Student: The target is the cyanophage baseplate Pam3 plug gp18 domain-containing protein from Vibrionaceae.

Target sequence: MKVKFSFNTYYSETRVSVTLDSVGYDIELIWLDVEELWIASVYQNGRAVTEGRVVVVDMDLFGNIPNVGKLTFEGEKPNRNNIGVDCFLFYYEVSNV

Starting antibody Fv: VH: EVQLVESGGGLVQPGGSLRLSCAASEFNVSDRSMSWVRQAPGKGLEWVSVIRQNLDTYYADSVKGRFTISRDNSKNTLYLQMNSLRAEDTGVYYCARVPLGALEYWGQGTLVTVSS VL: DIQMTQSPSSLSASVGDRVTITCQASQDISDFLNWYQQKPGKAPKLLIFDATKLYTGVPSRFSASGSGTDFTFTISSLQPEDIATYYCHQYGTYVWTFGQGTRLEIK

In silico complex, binder last:
């Protein structure tokens, strides 16, 4: 099952708390004005699962974690204005990866 | 304007192989997911395969193990290598550009006929 | 694989009629569903994406609704150029499927 997430990207730093396969995570996006790119970080219970990952289409933020689903941005190349417009964060549940 | 041009279709015997090509213009194939969709004569659409921007590939069960999707960024071309062809593989093969799972632009199709 | 069932398989209607086509998924696919139009001898065209969103350049007489397993596609006032076969397409997993299609004719 594919799940789509919303961020309020009006702000250059935004965070959402989500439950994925019964596990809680905090997902953070930060826009870097000088580099002109988004970075993503994922935390579980205050501990970093991954940090400072440049948002690239199809990159699995959980790629180094066994037995979890896939957490990835899909769509058009990310820019300051298109997260939640034509570039989205999706989670693919373990049974559907 | 975005254009996709398929080629490489033809008549082939069962068990044979063909390689389909899809030449893209006005965008880079590396910047999009790309898909193949087929249609048997007089029948509905059947999704065949997708290649993601990161080169991950996915296939319909009916073609898994026999077909391979790939791309060549330097030629801006998508490919479908079809091996161990069967009569049920007969149809028109379309390539399509995919930003989010929507098949946004389609080529004209190329006919593959698998017959003795 | 997720199976997509369209209803009806074919239908005839008059110009100006409201036409409704349905699509049912074998499991919950949220809003990961698209609608395509295919005229004879032509490649399909995208009409609706993400269950409800009208693709650029598509006339406003086309609309769609639904989420989960049940989806509806509507032409509010049928035009002669709308003669085609219409397909739903799910992308709720990395393995995609189409409905079997609905052939639309003008009486």

Tutor: All the structures and binding outcomes we discuss are computed predictions, with nothing measured in an experiment.

Student: Numbering each chain sequentially, the first mutant is heavy N54Y/D56P with light Y94H. Heavy Asn54 hydrogen-bonds to target Asp58, heavy Asp56 forms a salt bridge with target Lys70, and light Tyr94 hydrogen-bonds to target Lys70 and Glu74. What happens?

Tutor: Predicted binding is greatly reduced, and the antibody has no reliable placement on the target. Losing those polar interactions together is a plausible cause, though no single swap can be blamed. The start remains the working design.

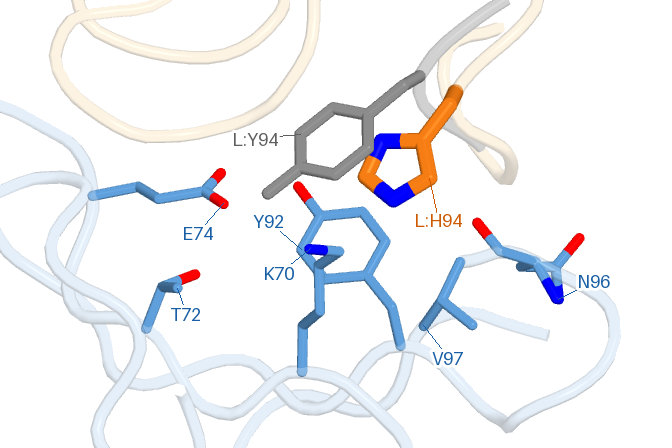
Light Y94H, with the old side chain in gray, the new one in orange, and target residues including Lys70, Glu74 and Tyr92 in blue. Throughout, dashed lines are the polar contacts of just the one model drawn; the description keeps to bonds found in a majority of the models.

Student: What about heavy S33R? This CDR-H1 serine only grazes target Asp58.

Tutor: It sharply reduces predicted binding, leaving no trustworthy complex to inspect. Heavy Arg52 already pairs with target Asp58 and Glu74, so another arginine might crowd and repel it.

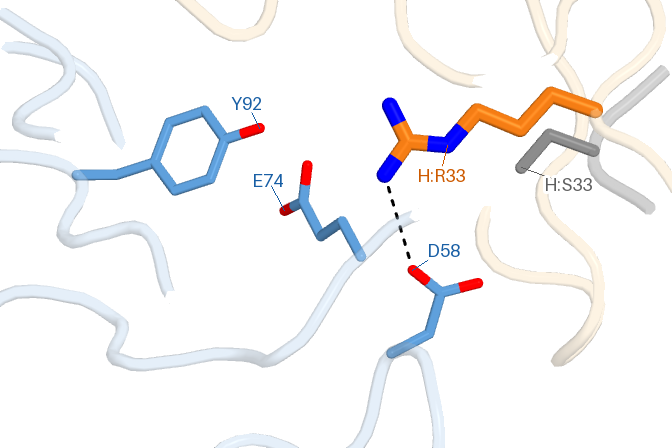
Heavy S33R beside target Asp58, Glu74 and Tyr92.

Student: Next is light Y91H/Y94R, in CDR-L3. Tyr91 hardly reaches target Lys2, while Tyr94 hydrogen-bonds to target Lys70 and Glu74 and rests against Lys70 and Tyr92.

Tutor: Predicted binding is improved, and this becomes the working design. Light His91 hydrogen-bonds to target Lys2 through both backbone and side chain. Light Arg94 stays against target Tyr92 but loses the tyrosine's hydrogen bonds. Histidine's smaller ring, with a nitrogen that can accept a hydrogen bond, may suit Lys2, although this mutant alone cannot separate the swaps.

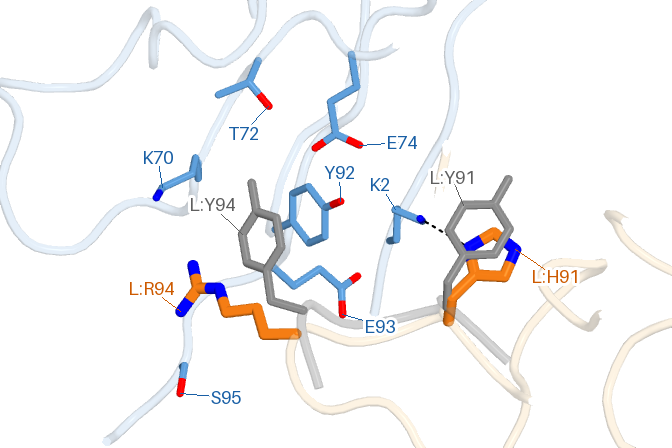
Light Y91H/Y94R with target Lys2, Lys70, Glu74 and Tyr92.

Student: How does heavy S33R fare on this background, where the serine has no lasting contact with the target?

Tutor: Again predicted binding is greatly reduced, with no dependable bound arrangement. Heavy Arg52 is still present, so the same competition could apply.

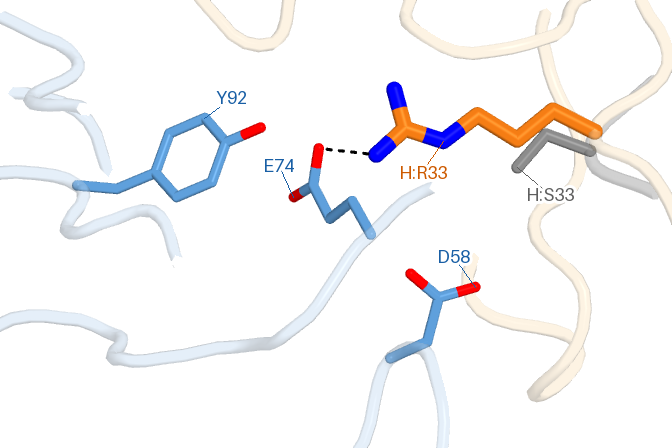
Heavy S33R near target Asp58, Glu74 and Tyr92.

Student: Light R94Y restores the tyrosine where arginine now leans on target Tyr92. Does that matter?

Tutor: Predicted binding is essentially unchanged, so the working design keeps light Arg94. The tyrosine lies against target Lys70 and Tyr92. Since either residue serves here, the earlier gain probably comes from light His91.

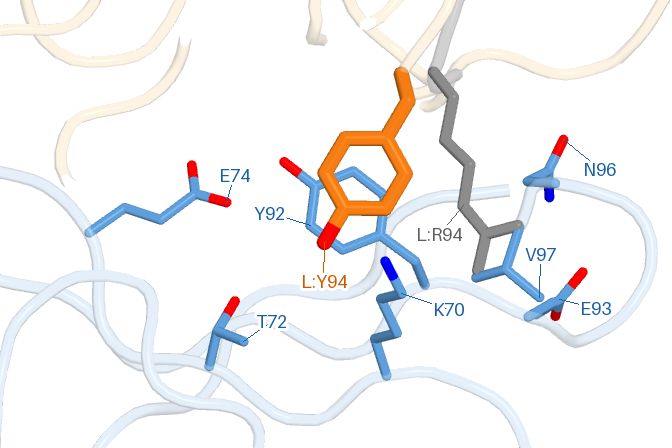
Light R94Y among target Lys70, Glu74, Tyr92 and Val97.

Student: Consider heavy R32Y/R52H. Arg32 in CDR-H1 forms a salt bridge with target Glu76, and Arg52 in CDR-H2 does so with target Asp58 and Glu74.

Tutor: The result is a large reduction in predicted binding, without a credible docked structure. Tyrosine and histidine are mostly neutral, so these target acids probably lose their charge partners. Each swap's share is unknown.

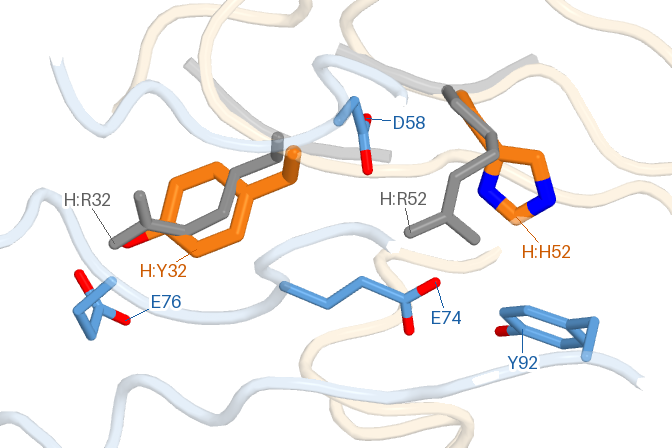
Heavy R32Y/R52H with target Asp58, Glu74 and Glu76.

Student: And heavy P99L, in CDR-H3? In the working design, the proline makes no consistent contact with the target.

Tutor: This swap improves predicted binding and is carried forward. Heavy Leu99 nestles against target Gly75 and Glu76. Leucine reaches farther than proline and frees the backbone from its ring, either of which could help the loop meet this surface.

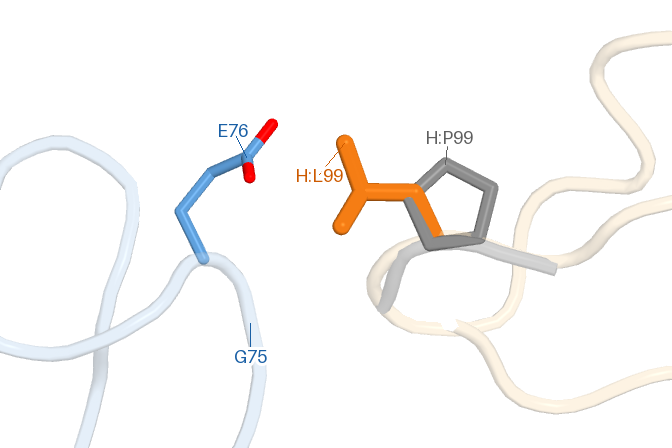
Heavy P99L next to target Gly75 and Glu76.

Student: Now heavy R52W/Q53L. Arg52 pairs with target Asp58 and Glu74, while Gln53 touches target Val57 and hydrogen-bonds through its backbone to Asp58.

Tutor: Predicted binding is reduced, so the working design stands. Heavy Trp52 spreads over target Asp58, Lys70, Thr72, Glu74 and Tyr92, and heavy Leu53 keeps the backbone bond while contacting target Val57 and Asp58. However, the arginine's salt bridges disappear, as do hydrogen bonds from heavy Asn54 and Tyr58. Broader packing apparently cannot pay for covering acids without a positive partner.

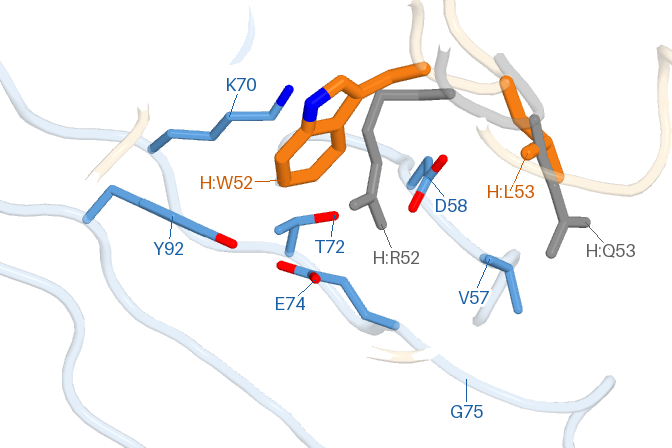
Heavy R52W/Q53L against target Val57, Asp58, Lys70, Glu74 and Tyr92.

Student: What of heavy R32H/R52E with light D50Q? The arginines bridge to target Glu76, Asp58 and Glu74, and light Asp50 in CDR-L2 just brushes target Lys4.

Tutor: Predicted binding is severely reduced, and no convincing complex emerges. Glutamate at heavy 52 would face target acids, making repulsion a likely contributor, though the other swaps may also hurt.

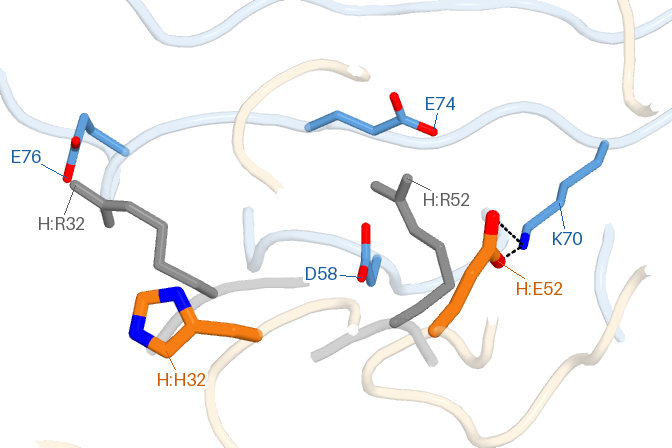
Heavy R32H/R52E with target Asp58, Lys70, Glu74 and Glu76.

Student: Then comes heavy S33R/R52W/Q53L. Ser33 has no stable contact, Arg52 pairs with target Asp58 and Glu74, and Gln53 meets target Val57 and Asp58.

Tutor: Together they improve predicted binding, giving a new working design. Heavy Arg33 takes over the salt bridges to target Asp58 and Glu74 and hydrogen-bonds to Tyr92. Heavy Trp52 covers target Asp58, Lys70, Thr72 and Tyr92, while heavy Leu53 sits on target Val57 and Asp58.

Only S33R separates this from the unfavorable R52W/Q53L mutant, yet S33R is harmful beside Arg52. The likely lesson is that this acidic patch accommodates one arginine. Supplying it from position 33 frees position 52 for a broad aromatic ring.

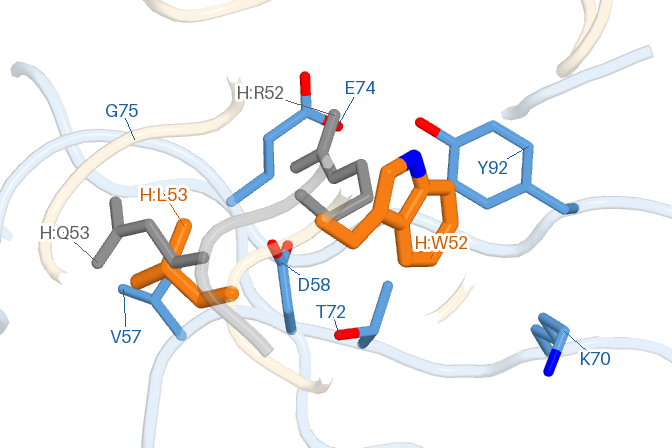
Heavy R52W/Q53L with target Val57, Asp58, Lys70, Thr72, Glu74 and Tyr92.

Student: Heavy R32K changes the residue paired with target Glu76. What follows?

Tutor: There is no appreciable change in predicted binding, and heavy Arg32 stays. Lysine makes the same salt bridge, suggesting that charge matters more here than side-chain shape.

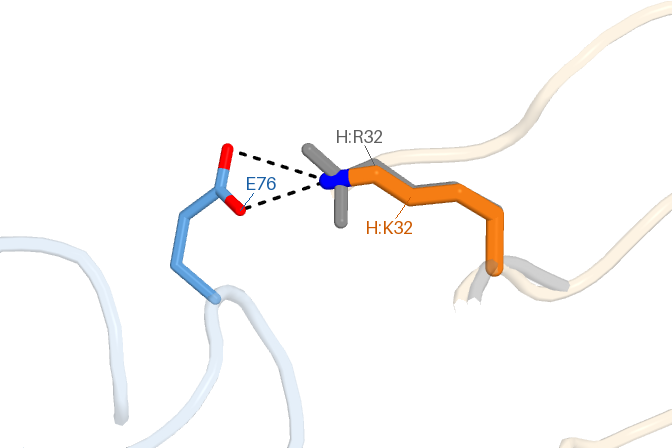
Heavy R32K facing target Glu76.

Student: How about heavy Y58R/L99M with light R94N? Heavy Tyr58 skims target Lys70, and heavy Leu99 contacts target Gly75 and Glu76. Light Arg94 lies near target Lys70, rests on Tyr92 and hydrogen-bonds to the Glu93 backbone.

Tutor: This mutant shows greatly reduced predicted binding. Heavy Arg58 brings positive charge close to target Lys70, and heavy Met99 holds no steady contact. Light Asn94 shifts to target Asn96 and Val97, and packing against target Met1 and Asp86 is lost elsewhere. Repulsion and poorer packing could both contribute.

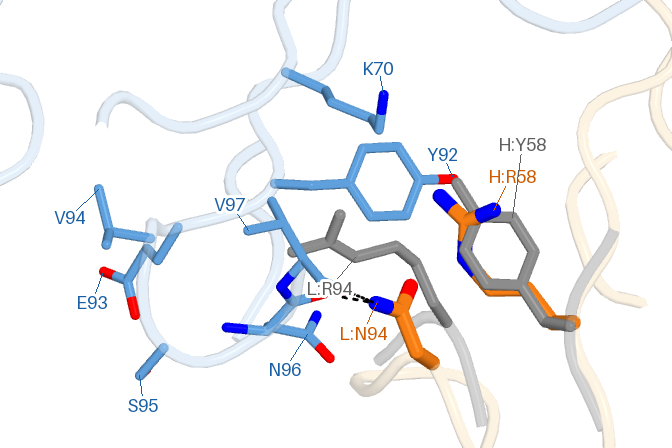
Light R94N and heavy Y58R with target Lys70, Tyr92, Glu93, Asn96 and Val97.

Student: Next, heavy Y58F with light I29V/T93E. Heavy Tyr58 has only glancing contact with target Lys70, and both light residues lie against target Met1.

Tutor: Predicted binding stays about the same, so none is adopted. Heavy Phe58 settles against target Lys70, and the heavy Gly101 backbone gains a hydrogen bond to target Glu74. Light Val29 lets go of the target, while light Glu93 scarcely reaches Met1 and Lys2. Gains may offset losses, or these contacts may matter little.

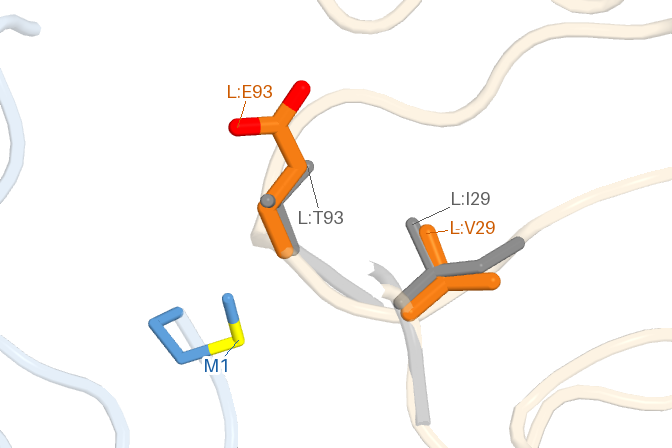
Light I29V/T93E around target Met1.

Student: What does heavy W52L with light F32D do? Heavy Trp52 covers target Asp58, Lys70, Thr72 and Tyr92, and light Phe32 in CDR-L1 presses on target Lys2 and Phe90.

Tutor: It reduces predicted binding by a wide margin. Heavy Leu52 reaches only target Asp58, light Asp32 barely meets target Lys2, and heavy Arg33 loses its hydrogen bond to target Tyr92. The smaller side chains probably cannot replace the rings' broad surfaces, though their separate costs are unknown.

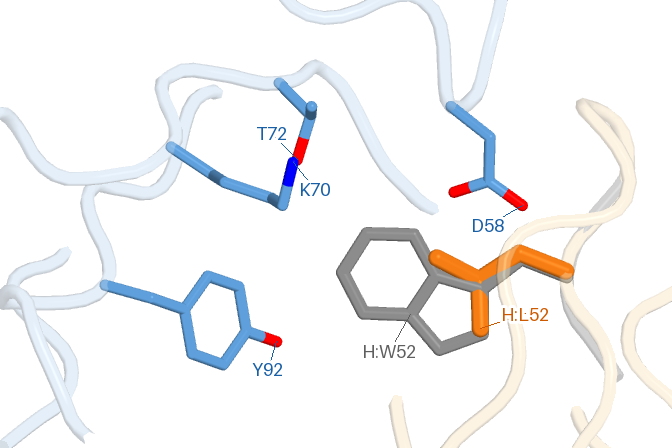
Heavy W52L with target Asp58, Lys70, Thr72 and Tyr92.

Student: And heavy R32K/L100I? Arg32 pairs with target Glu76, while Leu100 in CDR-H3 sits among target Glu74, Gly75, Asp86, Phe88 and Phe90.

Tutor: Predicted binding is effectively unchanged, and the working design stays. Heavy Lys32 keeps the salt bridge and heavy Ile100 touches the same residues as leucine. This partly aromatic patch seems to accept either branched hydrophobic side chain.

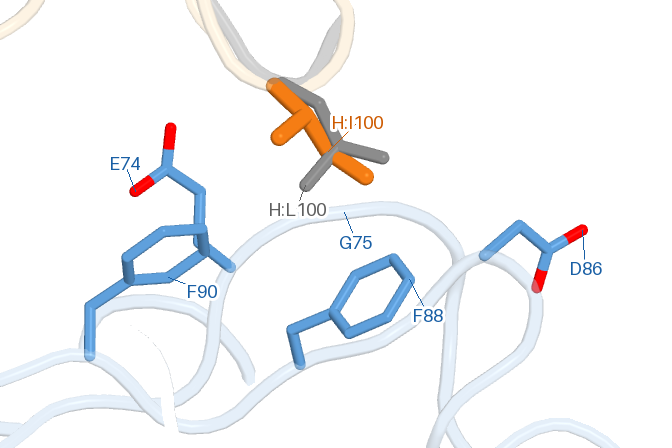
Heavy L100I among target Glu74, Gly75, Asp86, Phe88 and Phe90.

Student: Take heavy W52R with light H91Y/R94Y. Heavy Trp52 spans target Asp58, Lys70, Thr72 and Tyr92, light His91 hydrogen-bonds to target Lys2, and light Arg94 contacts target Tyr92 and Glu93.

Tutor: Predicted binding is strongly reduced, and the antibody's position becomes uncertain. These swaps all restore starting residues, but heavy Arg33 remains, so the suspected conflict with heavy Arg52 returns. Losing light His91 may add to the cost.

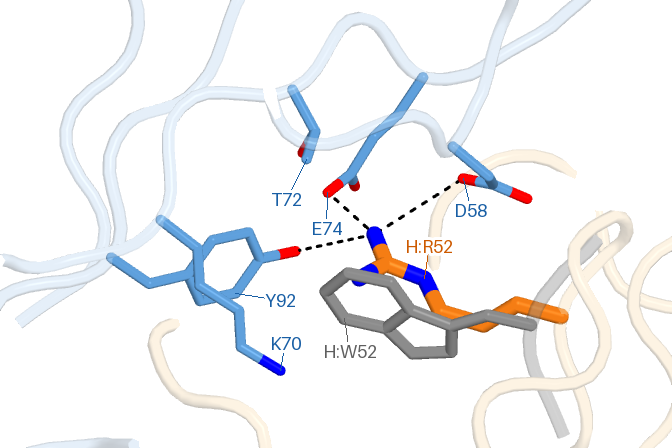
Heavy W52R beside target Asp58, Lys70, Thr72, Glu74 and Tyr92.

Student: What about heavy R32K/L100I/A102K with light R94Y? Heavy Arg32 pairs with target Glu76, heavy Leu100 occupies the patch around target Phe88 and Phe90, and heavy Ala102 in CDR-H3 has no regular contact. Light Arg94 touches target Tyr92 and Glu93, close to Lys70.

Tutor: Predicted binding is improved, and all these swaps enter the working design. Heavy Lys32 retains the salt bridge, heavy Ile100 keeps its patch apart from target Asp86, and heavy Lys102 makes no persistent contact. Light Tyr94 lies against target Lys70, Tyr92 and Val97.

Removing a positive charge near Lys70 could help, but R94Y makes little difference on an earlier background, and R32K/L100I is also neutral. A102K is never tested alone, so the contacts leave the source of the gain unresolved.

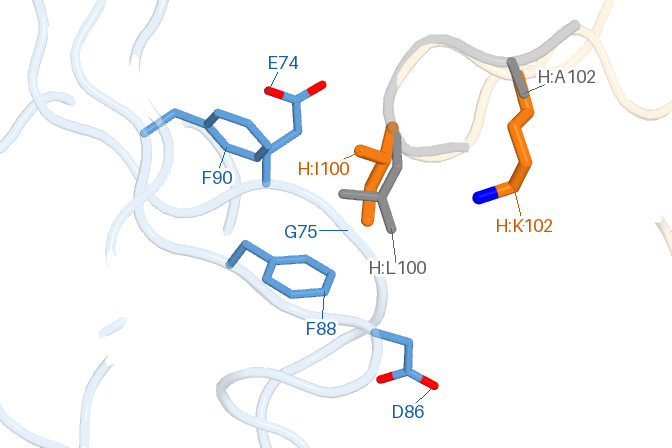
Heavy L100I/A102K with target Glu74, Gly75, Asp86, Phe88 and Phe90.

Student: Which design is best overall?

Tutor: That last mutant, with a confidently modelled interface and greatly improved predicted binding over the start. It carries heavy R32K/S33R/R52W/Q53L/P99L/L100I/A102K and light Y91H, with light 94 back at its original tyrosine.

Final sequence: VH: EVQLVESGGGLVQPGGSLRLSCAASEFNVSDKRMSWVRQAPGKGLEWVSVIWLNLDTYYADSVKGRFTISRDNSKNTLYLQMNSLRAEDTGVYYCARVLIGKLEYWGQGTLVTVSS VL: DIQMTQSPSSLSASVGDRVTITCQASQDISDFLNWYQQKPGKAPKLLIFDATKLYTGVPSRFSASGSGTDFTFTISSLQPEDIATYYCHQHGTYVWTFGQGTRLEIK

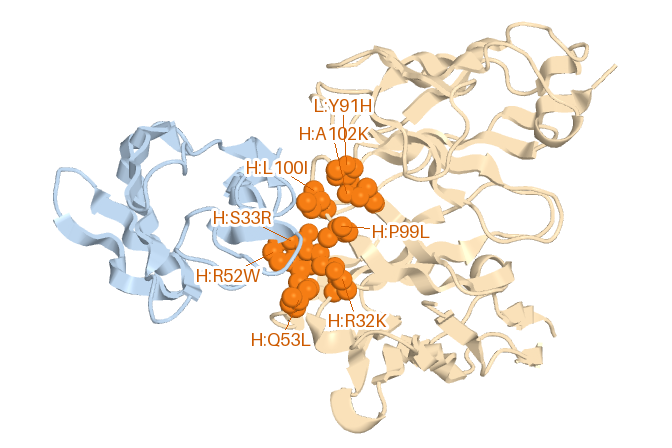
The whole final complex, with the target pale blue, the binder pale orange, and side chains that differ from the start as orange spheres.

Student: So what does this target want from a binder?

Tutor: The predictions favor positive partners for its acids: lysine or arginine at heavy 32 for target Glu76, and a single arginine for target Asp58 and Glu74. The preferred arrangement puts that arginine at heavy 33, together with tryptophan at heavy 52 and leucine at heavy 53. Nearby, heavy Asn54 and Asp56 keep polar contacts with target Asp58 and Lys70.

For packing, they favor leucine at heavy 99 against target Gly75 and Glu76, and leucine or isoleucine at heavy 100 against target Phe88 and Phe90. Target Lys2 is held by hydrogen bonds from light His91 and the light Gly92 backbone, with the light Phe32 ring alongside. Light 94 accepts tyrosine or arginine against target Tyr92.

They argue against arginines at both heavy 33 and 52, and against leaving the acids without a positive partner. With less certainty, because those swaps come in groups, they also disfavor an acid at heavy 52, a positive charge at heavy 58 beside target Lys70, and small replacements for heavy Trp52 and light Phe32.